# Designing a nanobody against the adhesion protein FadA

The target, FadA from Aurantibacter: MKNILKIALLTVTFALFTTVSTAQSTAKEDAMVQTKELQEMAKFEMDKFKPVYEAYVAYNRKLESIDKHIDKTTMAYMEAKAKLDEKFKNDMEPVLNAEEFKVFLKKEKLN

The starting nanobody, numbered sequentially like the target: DVQLQASGGGSVQAGGSLRLSCVASQNINRFYFMGWYRQVPGSQRERVALIAGDVADYAGSVEGRFTISRDNAKNSIYLQMNNLKPEDSAVYYCRAKSTRSYWGQGTQVTVSS

The predicted pose of the binder on its target:
């Protein structure tokens, strides 16, 4: 009986670890999609792909953290989200030219 | 629709190398990303490497040993696998992501100790 409980605990731990790994890859996969979508809309050159991708990864990871730790119905959430959105704009602005940045703001509904 | 053909699998001893290729029937620039996944019978398919534009991302278990690359002119991605280990033995699948995912048929990689 004691050994059966140890096996069950190991199984549960493994499942939780696997779930965490899958969540991490979703943020990067989403960033690849978001970057490609912006590139198609804004027509930016390949040299901007990586820094745009990195800005989306940072945004997606921080949003996941906010969603995990802060109730979406609270003022604290709205403040955290607004701060994240400002950082996102600040990260993206030096990477994109003025026309590309305007497209980004429209795409992400930050205008 | 979209066809993906994976090749380059085979048998090799531990420490060896293999290079996988995946050829798409369409221009690979249309995809959001492409990648390699692997599966051992009875287990879930696991992500190995992704590529989008000039960005590559790797599973921790293969980082430093595997390199994903793309050749837009040949509509292909590649996986260079170095310092292979028995735990790398699996069927490797390529994937192309647009509004949906397209999967190639697998290519078997077998690494003997």
């Amino acid at each position: 009986m004691k050994n059966i409980l140890k096996i069950a605990l190991l199984t549960v731990t493994f499942a939780l670890f696997t779930t965490v790994s899958t969540a991490q890859s979703t943020a990067k996969e989403d960033a690849m999609v978001q970057t490609k979508e912006l590139q198609e809309m804004a027509k930016f050159e390949m040299d901007k792909f990586k820094p745009v991708y990195e800005a989306y990864v940072a945004y997606n990871r921080k949003l996941e953290s906010i969603d995990k730790h802060i109730d979406k119905t609270t003022m604290a959430y709205m403040e955290a989200k607004a701060k994240l959105d400002e950082k996102f704009k600040n990260d993206m602005e030096p990477v994109l030219n003025a026309e590309e940045f305007k497209v980004f703001l429209k795409k992400e509904k930050l205008n | 629709d979209v066809q993906l053909q994976a090749s380059g699998g085979g048998s090799v001893q531990a420490g060896g190398s293999l290079r996988l290729s995946c050829v798409a029937s369409q221009n690979i620039n249309r995809f959001y990303f492409m990648g390699w996944y692997r599966q051992v019978p009875g287990s879930q398919r696991e992500r190995v490497a992704l590529i989008a534009g000039d960005v590559a991302d790797y599973a921790g278990s293969v980082e430093g040993r595997f390199t994903i690359s793309r050749d837009n002119a040949k509509n292909s991605i590649y996986l260079q696998m170095n310092n292979l280990k028995p735990e790398d033995s699996a069927v490797y699948y390529c994937r192309a992501k647009s509004t949906r995912s397209y999967w190639g048929q697998g290519t078997q990689v077998t690494v003997s100790s």

All structures and outcomes here are computed predictions, and no binding has been measured.

## 1. What does I51->L do in the binder's CDR2?

The design ranks about the same, so the parent sequence stays. Isoleucine only grazes the target's M32, and leucine does likewise. Moving a branch on a side chain so little involved probably leaves the interface unaltered.

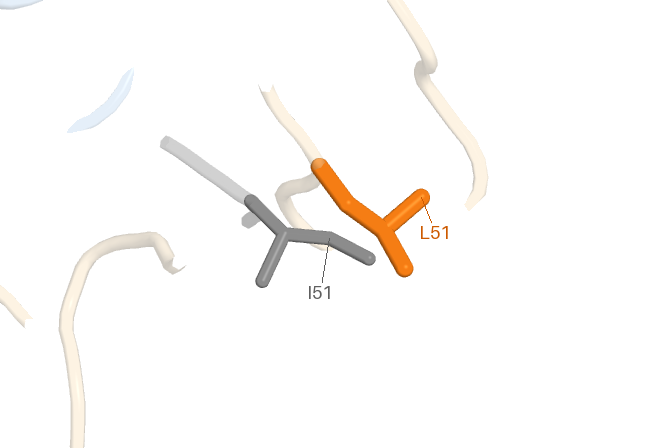
I51->L, with no target residue near enough to draw; close-ups show old side chains in gray, new ones in orange and target residues in blue. Dashes in these pictures mark polar contacts in a single prediction; a bond that most other predictions lack is treated as absent in the text.

## 2. How does D54->N fare in the same loop?

It ranks better and becomes the parent sequence. Aspartate only brushes the target's M46, F49 and K50, whereas asparagine rests against M46 and hydrogen-bonds to its backbone. An amide can donate a hydrogen bond that a charged carboxylate cannot, which may explain the gain.

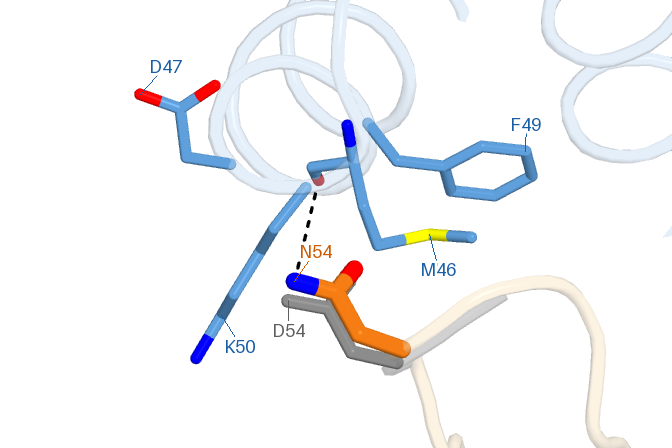
D54->N beside the target's M46, D47, F49 and K50.

## 3. What happens when I51->G removes a CDR2 side chain?

The ranking holds level, and I51 is kept. Glycine still skims the target's M32, while the binder's N54 gains a hydrogen bond to the backbone of target K50. The side chain at 51 appears to contribute little.

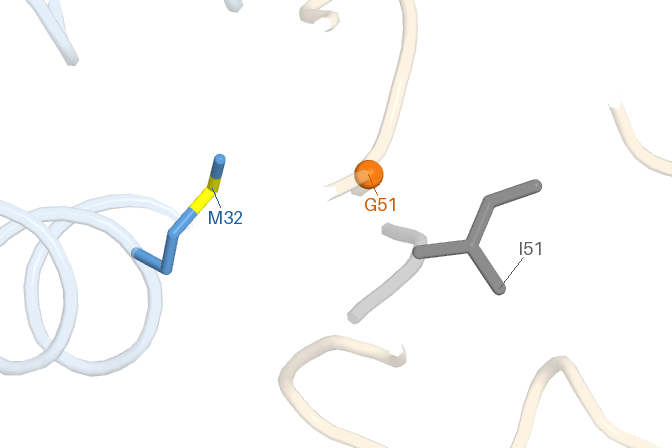
I51->G with the target's M32.

## 4. What comes of V55->N, also in CDR2?

This design ranks far worse and is dropped. Valine nestles against the target's F49, K50 and Y53; with asparagine, the binder cannot be placed reliably. Aromatic rings and a lysine's hydrocarbon stem make a greasy surface, where an amide probably gives up water without finding replacement partners.

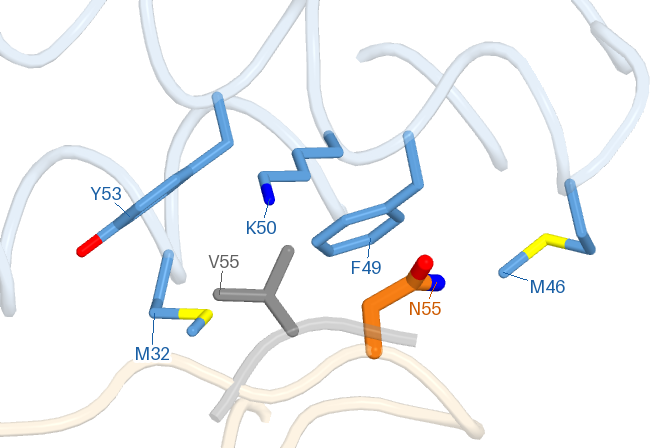
V55->N among the target's M32, M46, F49, K50 and Y53.

## 5. How does the binder respond to D57->Y in CDR2?

It ranks far worse, so D57 stays. Aspartate lies against the target's K28, forms a salt bridge with it and hydrogen-bonds to Y53. The tyrosine design has no dependable pose. Lost charge, added bulk or both could be responsible.

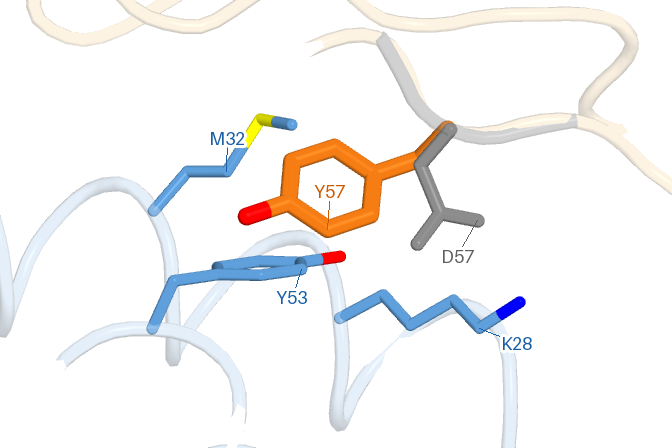
D57->Y laid onto the parent's pose, with the target's K28, M32 and Y53.

## 6. What follows from L50->A and V55->A together in CDR2?

The pair ranks far worse and is discarded. In the parent sequence, L50 covers the target's E29 and M32, and V55 meets F49, K50 and Y53. With alanines, the placement becomes uncertain. Methyl groups are probably too small to preserve this packing, though neither change can be blamed individually.

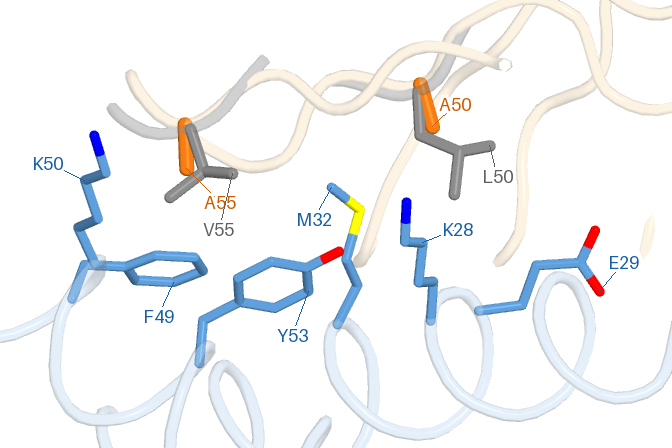
L50->A and V55->A laid onto the parent's pose, with the target's K28, E29, M32, F49, K50 and Y53.

## 7. What does Y32->W bring to CDR1?

The design ranks worse, and Y32 remains. Tyrosine spans the target's V33, K36 and E37, but tryptophan keeps only V33 and K36. The hydrogen bonds from binder N54 to the target's M46 backbone and from binder D57 to target Y53 also disappear, suggesting that the larger ring shifts the binder.

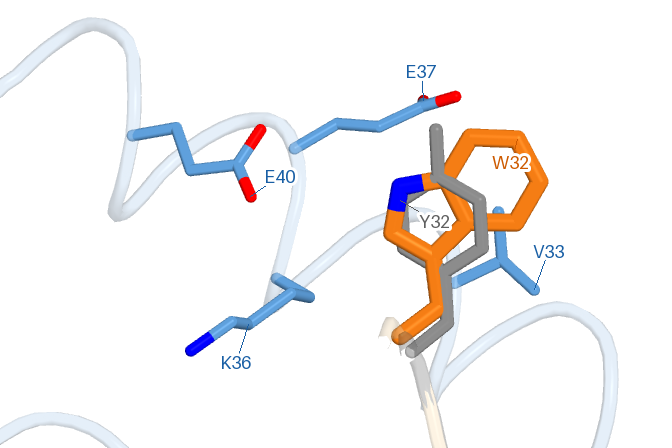
Y32->W beside the target's V33, K36, E37 and E40.

## 8. How do F31->L in CDR1 and G53->V in CDR2 fare together?

They rank better, and both enter the parent sequence. Position 31 just grazes the target's K36 either way. Glycine 53 hardly reaches target M46 and F49, while valine settles against F49. The binder's R47 and K97 also gain packing with target K28 and V33, respectively. New hydrophobic contact at F49 is a plausible cause, but the changes are not tested separately.

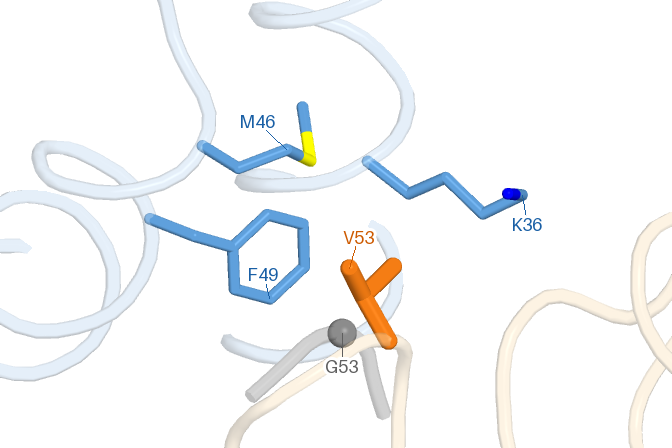
G53->V with the target's K36, M46 and F49.

## 9. What about L31->F with V53->I at those same positions?

The ranking is essentially unchanged, so L31 and V53 stay. Where leucine brushes the target's K36, phenylalanine makes a backbone hydrogen bond to it. Isoleucine adds target M46 to valine's F49 contact, while binder K97 leaves target V33. Either branched hydrophobic residue seems acceptable at 53.

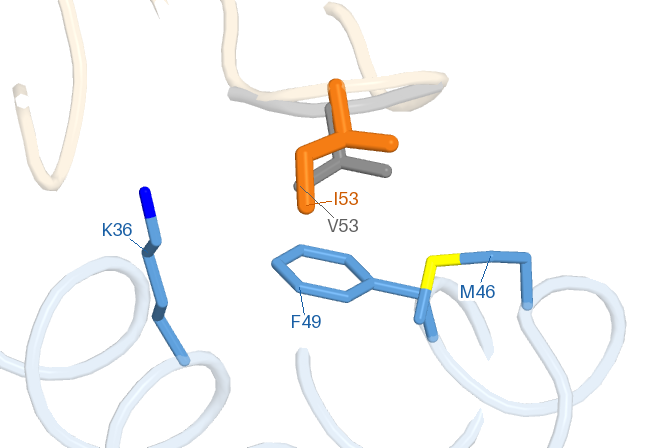
V53->I with the target's K36, M46 and F49.

## 10. What is the effect of R30->S in CDR1?

This design ranks alongside the parent sequence, which is retained. Arginine has no lasting contact with the target, and serine only skims its K36. That probably explains why removing a long, charged side chain matters so little.

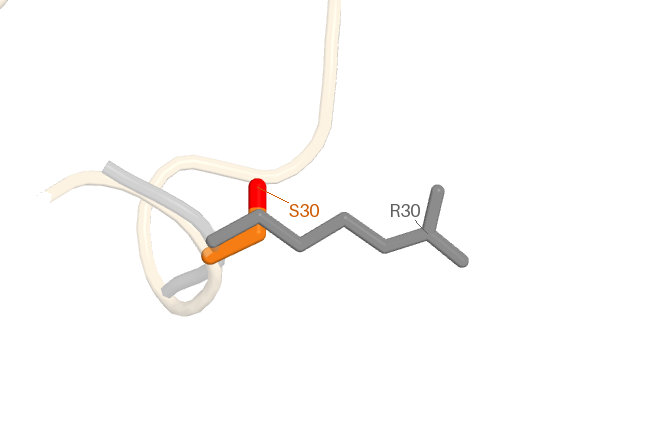
R30->S, with no target residue near enough to draw.

## 11. Where do I51->M and V55->L in CDR2 leave the design?

It ranks about level, and neither change is kept. Methionine, like isoleucine, merely grazes the target's M32. Leucine preserves valine's contacts with target F49, K50 and Y53 and adds M32, as suits a greasy patch. Elsewhere, binder Q44 gains packing and a hydrogen bond with target Q24, while binder R47 loses its hydrogen bond to the target's S25 backbone.

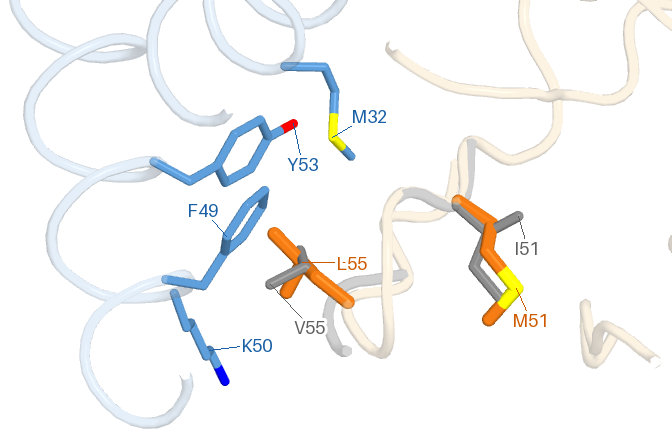
I51->M and V55->L with the target's M32, F49, K50 and Y53.

## 12. What happens when Y32->F and F33->Y move a hydroxyl within CDR1?

The ranking barely moves, and the parent sequence stands. Position 32 still lies against the target's V33, K36 and E37, and position 33 against E29, M32 and V33. The rings, more than the hydroxyl, appear to do the work.

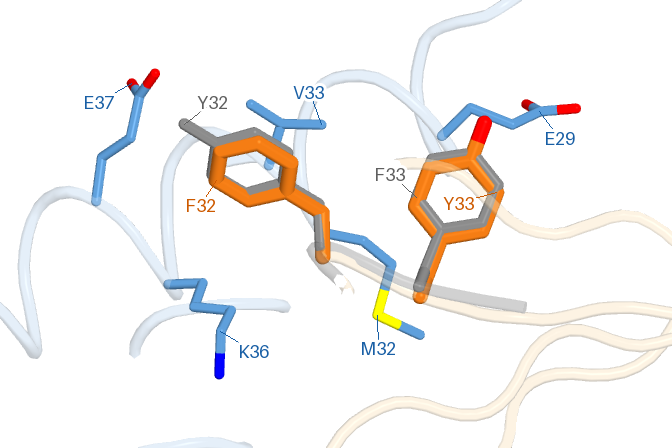
Y32->F and F33->Y against the target's E29, M32, V33, K36 and E37.

## 13. What results from N29->S in CDR1 with R95->W in CDR3?

The design ranks far worse and is set aside. In the parent sequence, N29 makes a backbone hydrogen bond to the target's K36, and R95 forms a salt bridge with E29. The variant yields no trustworthy pose. A bulky, neutral ring seems a poor partner for glutamate, although the serine may share responsibility.

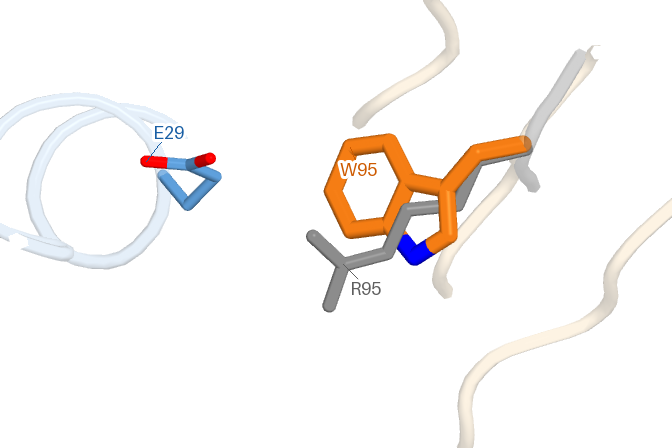
R95->W laid onto the parent's pose, with the target's E29.

## 14. How do D57->S in CDR2 and R95->L in CDR3 fare?

Together they rank far worse, and neither is adopted. Aspartate's salt bridge to the target's K28 and its packing and hydrogen bond with Y53 give way to serine's faint contact with K28 and M32. Leucine loses arginine's salt bridge to target E29 and finds no stable partner. The binder's framework R47 also withdraws from target S25 and the like-charged K28. Losing both charge pairs probably hurts, but their shares are unknown.

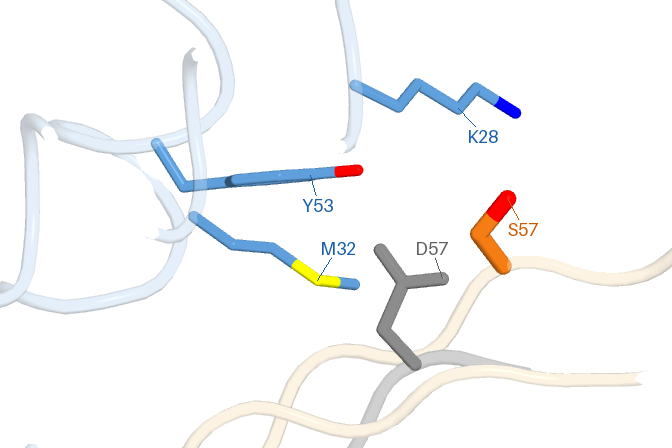
D57->S with the target's K28, M32 and Y53.

## 15. What does L31->I do in CDR1?

It ranks about the same, so L31 stays. Both residues only brush the target's K36. Binder R30 gains a salt bridge to target E40, while the binder loses N29's hydrogen bond to target K36, Y32's packing with E37 and R95's salt bridge to E29. The contacts do not readily explain the tie, which cautions against calling that last bridge indispensable.

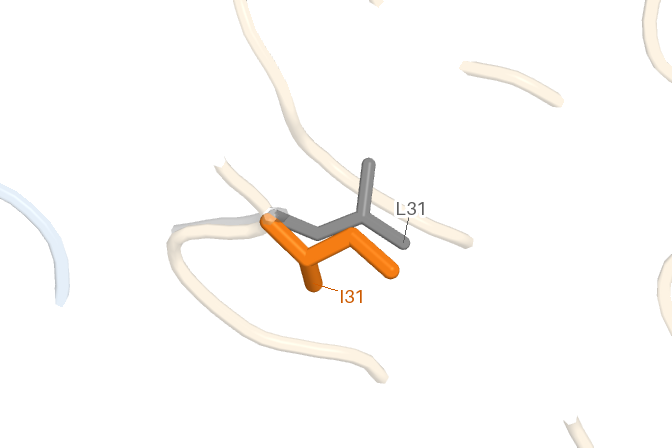
L31->I, with no target residue near enough to draw.

## 16. How does V55->M fare in CDR2?

The ranking is again level, and V55 is kept. Methionine retains valine's contacts with the target's F49, K50 and Y53 and reaches M32, while binder R47 loses its hydrogen bond to the target's S25 backbone. As with leucine, a longer nonpolar side chain seems to fit without adding an advantage.

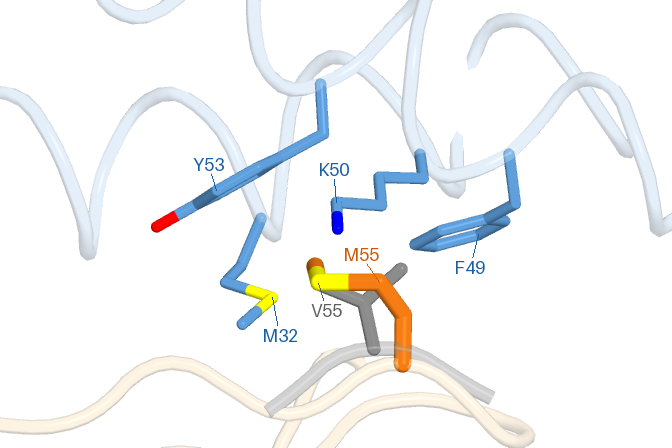
V55->M among the target's M32, F49, K50 and Y53.

## What does this target want from a binder?

The best design overall is design 8, which carries F31->L, G53->V and D54->N. It ranks better than the start, and its interface is predicted with confidence.

Its sequence: DVQLQASGGGSVQAGGSLRLSCVASQNINRLYFMGWYRQVPGSQRERVALIAVNVADYAGSVEGRFTISRDNAKNSIYLQMNNLKPEDSAVYYCRAKSTRSYWGQGTQVTVSS

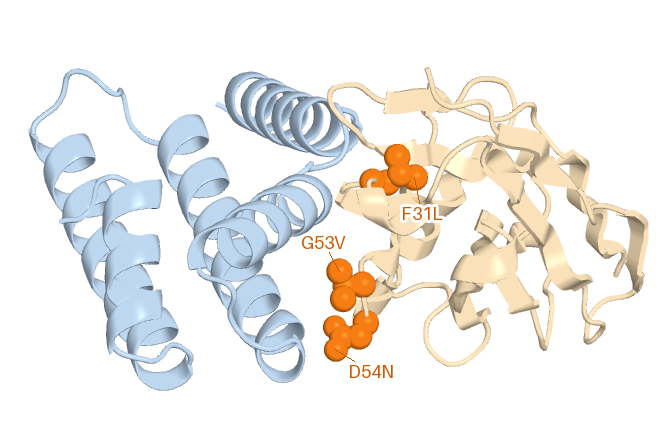
The final complex, with the target in pale blue, the binder in pale orange and side chains that differ from the start as orange spheres.

The predictions favor nonpolar cover for the target's helical surface around M32, V33, F49 and Y53. Binder L50 and A52 supply some, alongside a branched hydrophobic residue at 53 and valine, leucine or methionine at 55. Phenylalanine or tyrosine suits binder positions 32 and 33.

Among polar contacts, they favor binder N54 for the target's M46 backbone, D57 for target K28 and Y53, and probably R95 for target E29, although R95 is only ever changed alongside another residue. The binder's framework Y37 and R47 also meet target E29, but go untested. Binder positions 30, 31 and 51 appear permissive.

The predictions argue against asparagine at binder position 55, tryptophan at 32 and tyrosine at 57, and against shrinking 50 and 55 together or removing the charges at 57 and 95 together.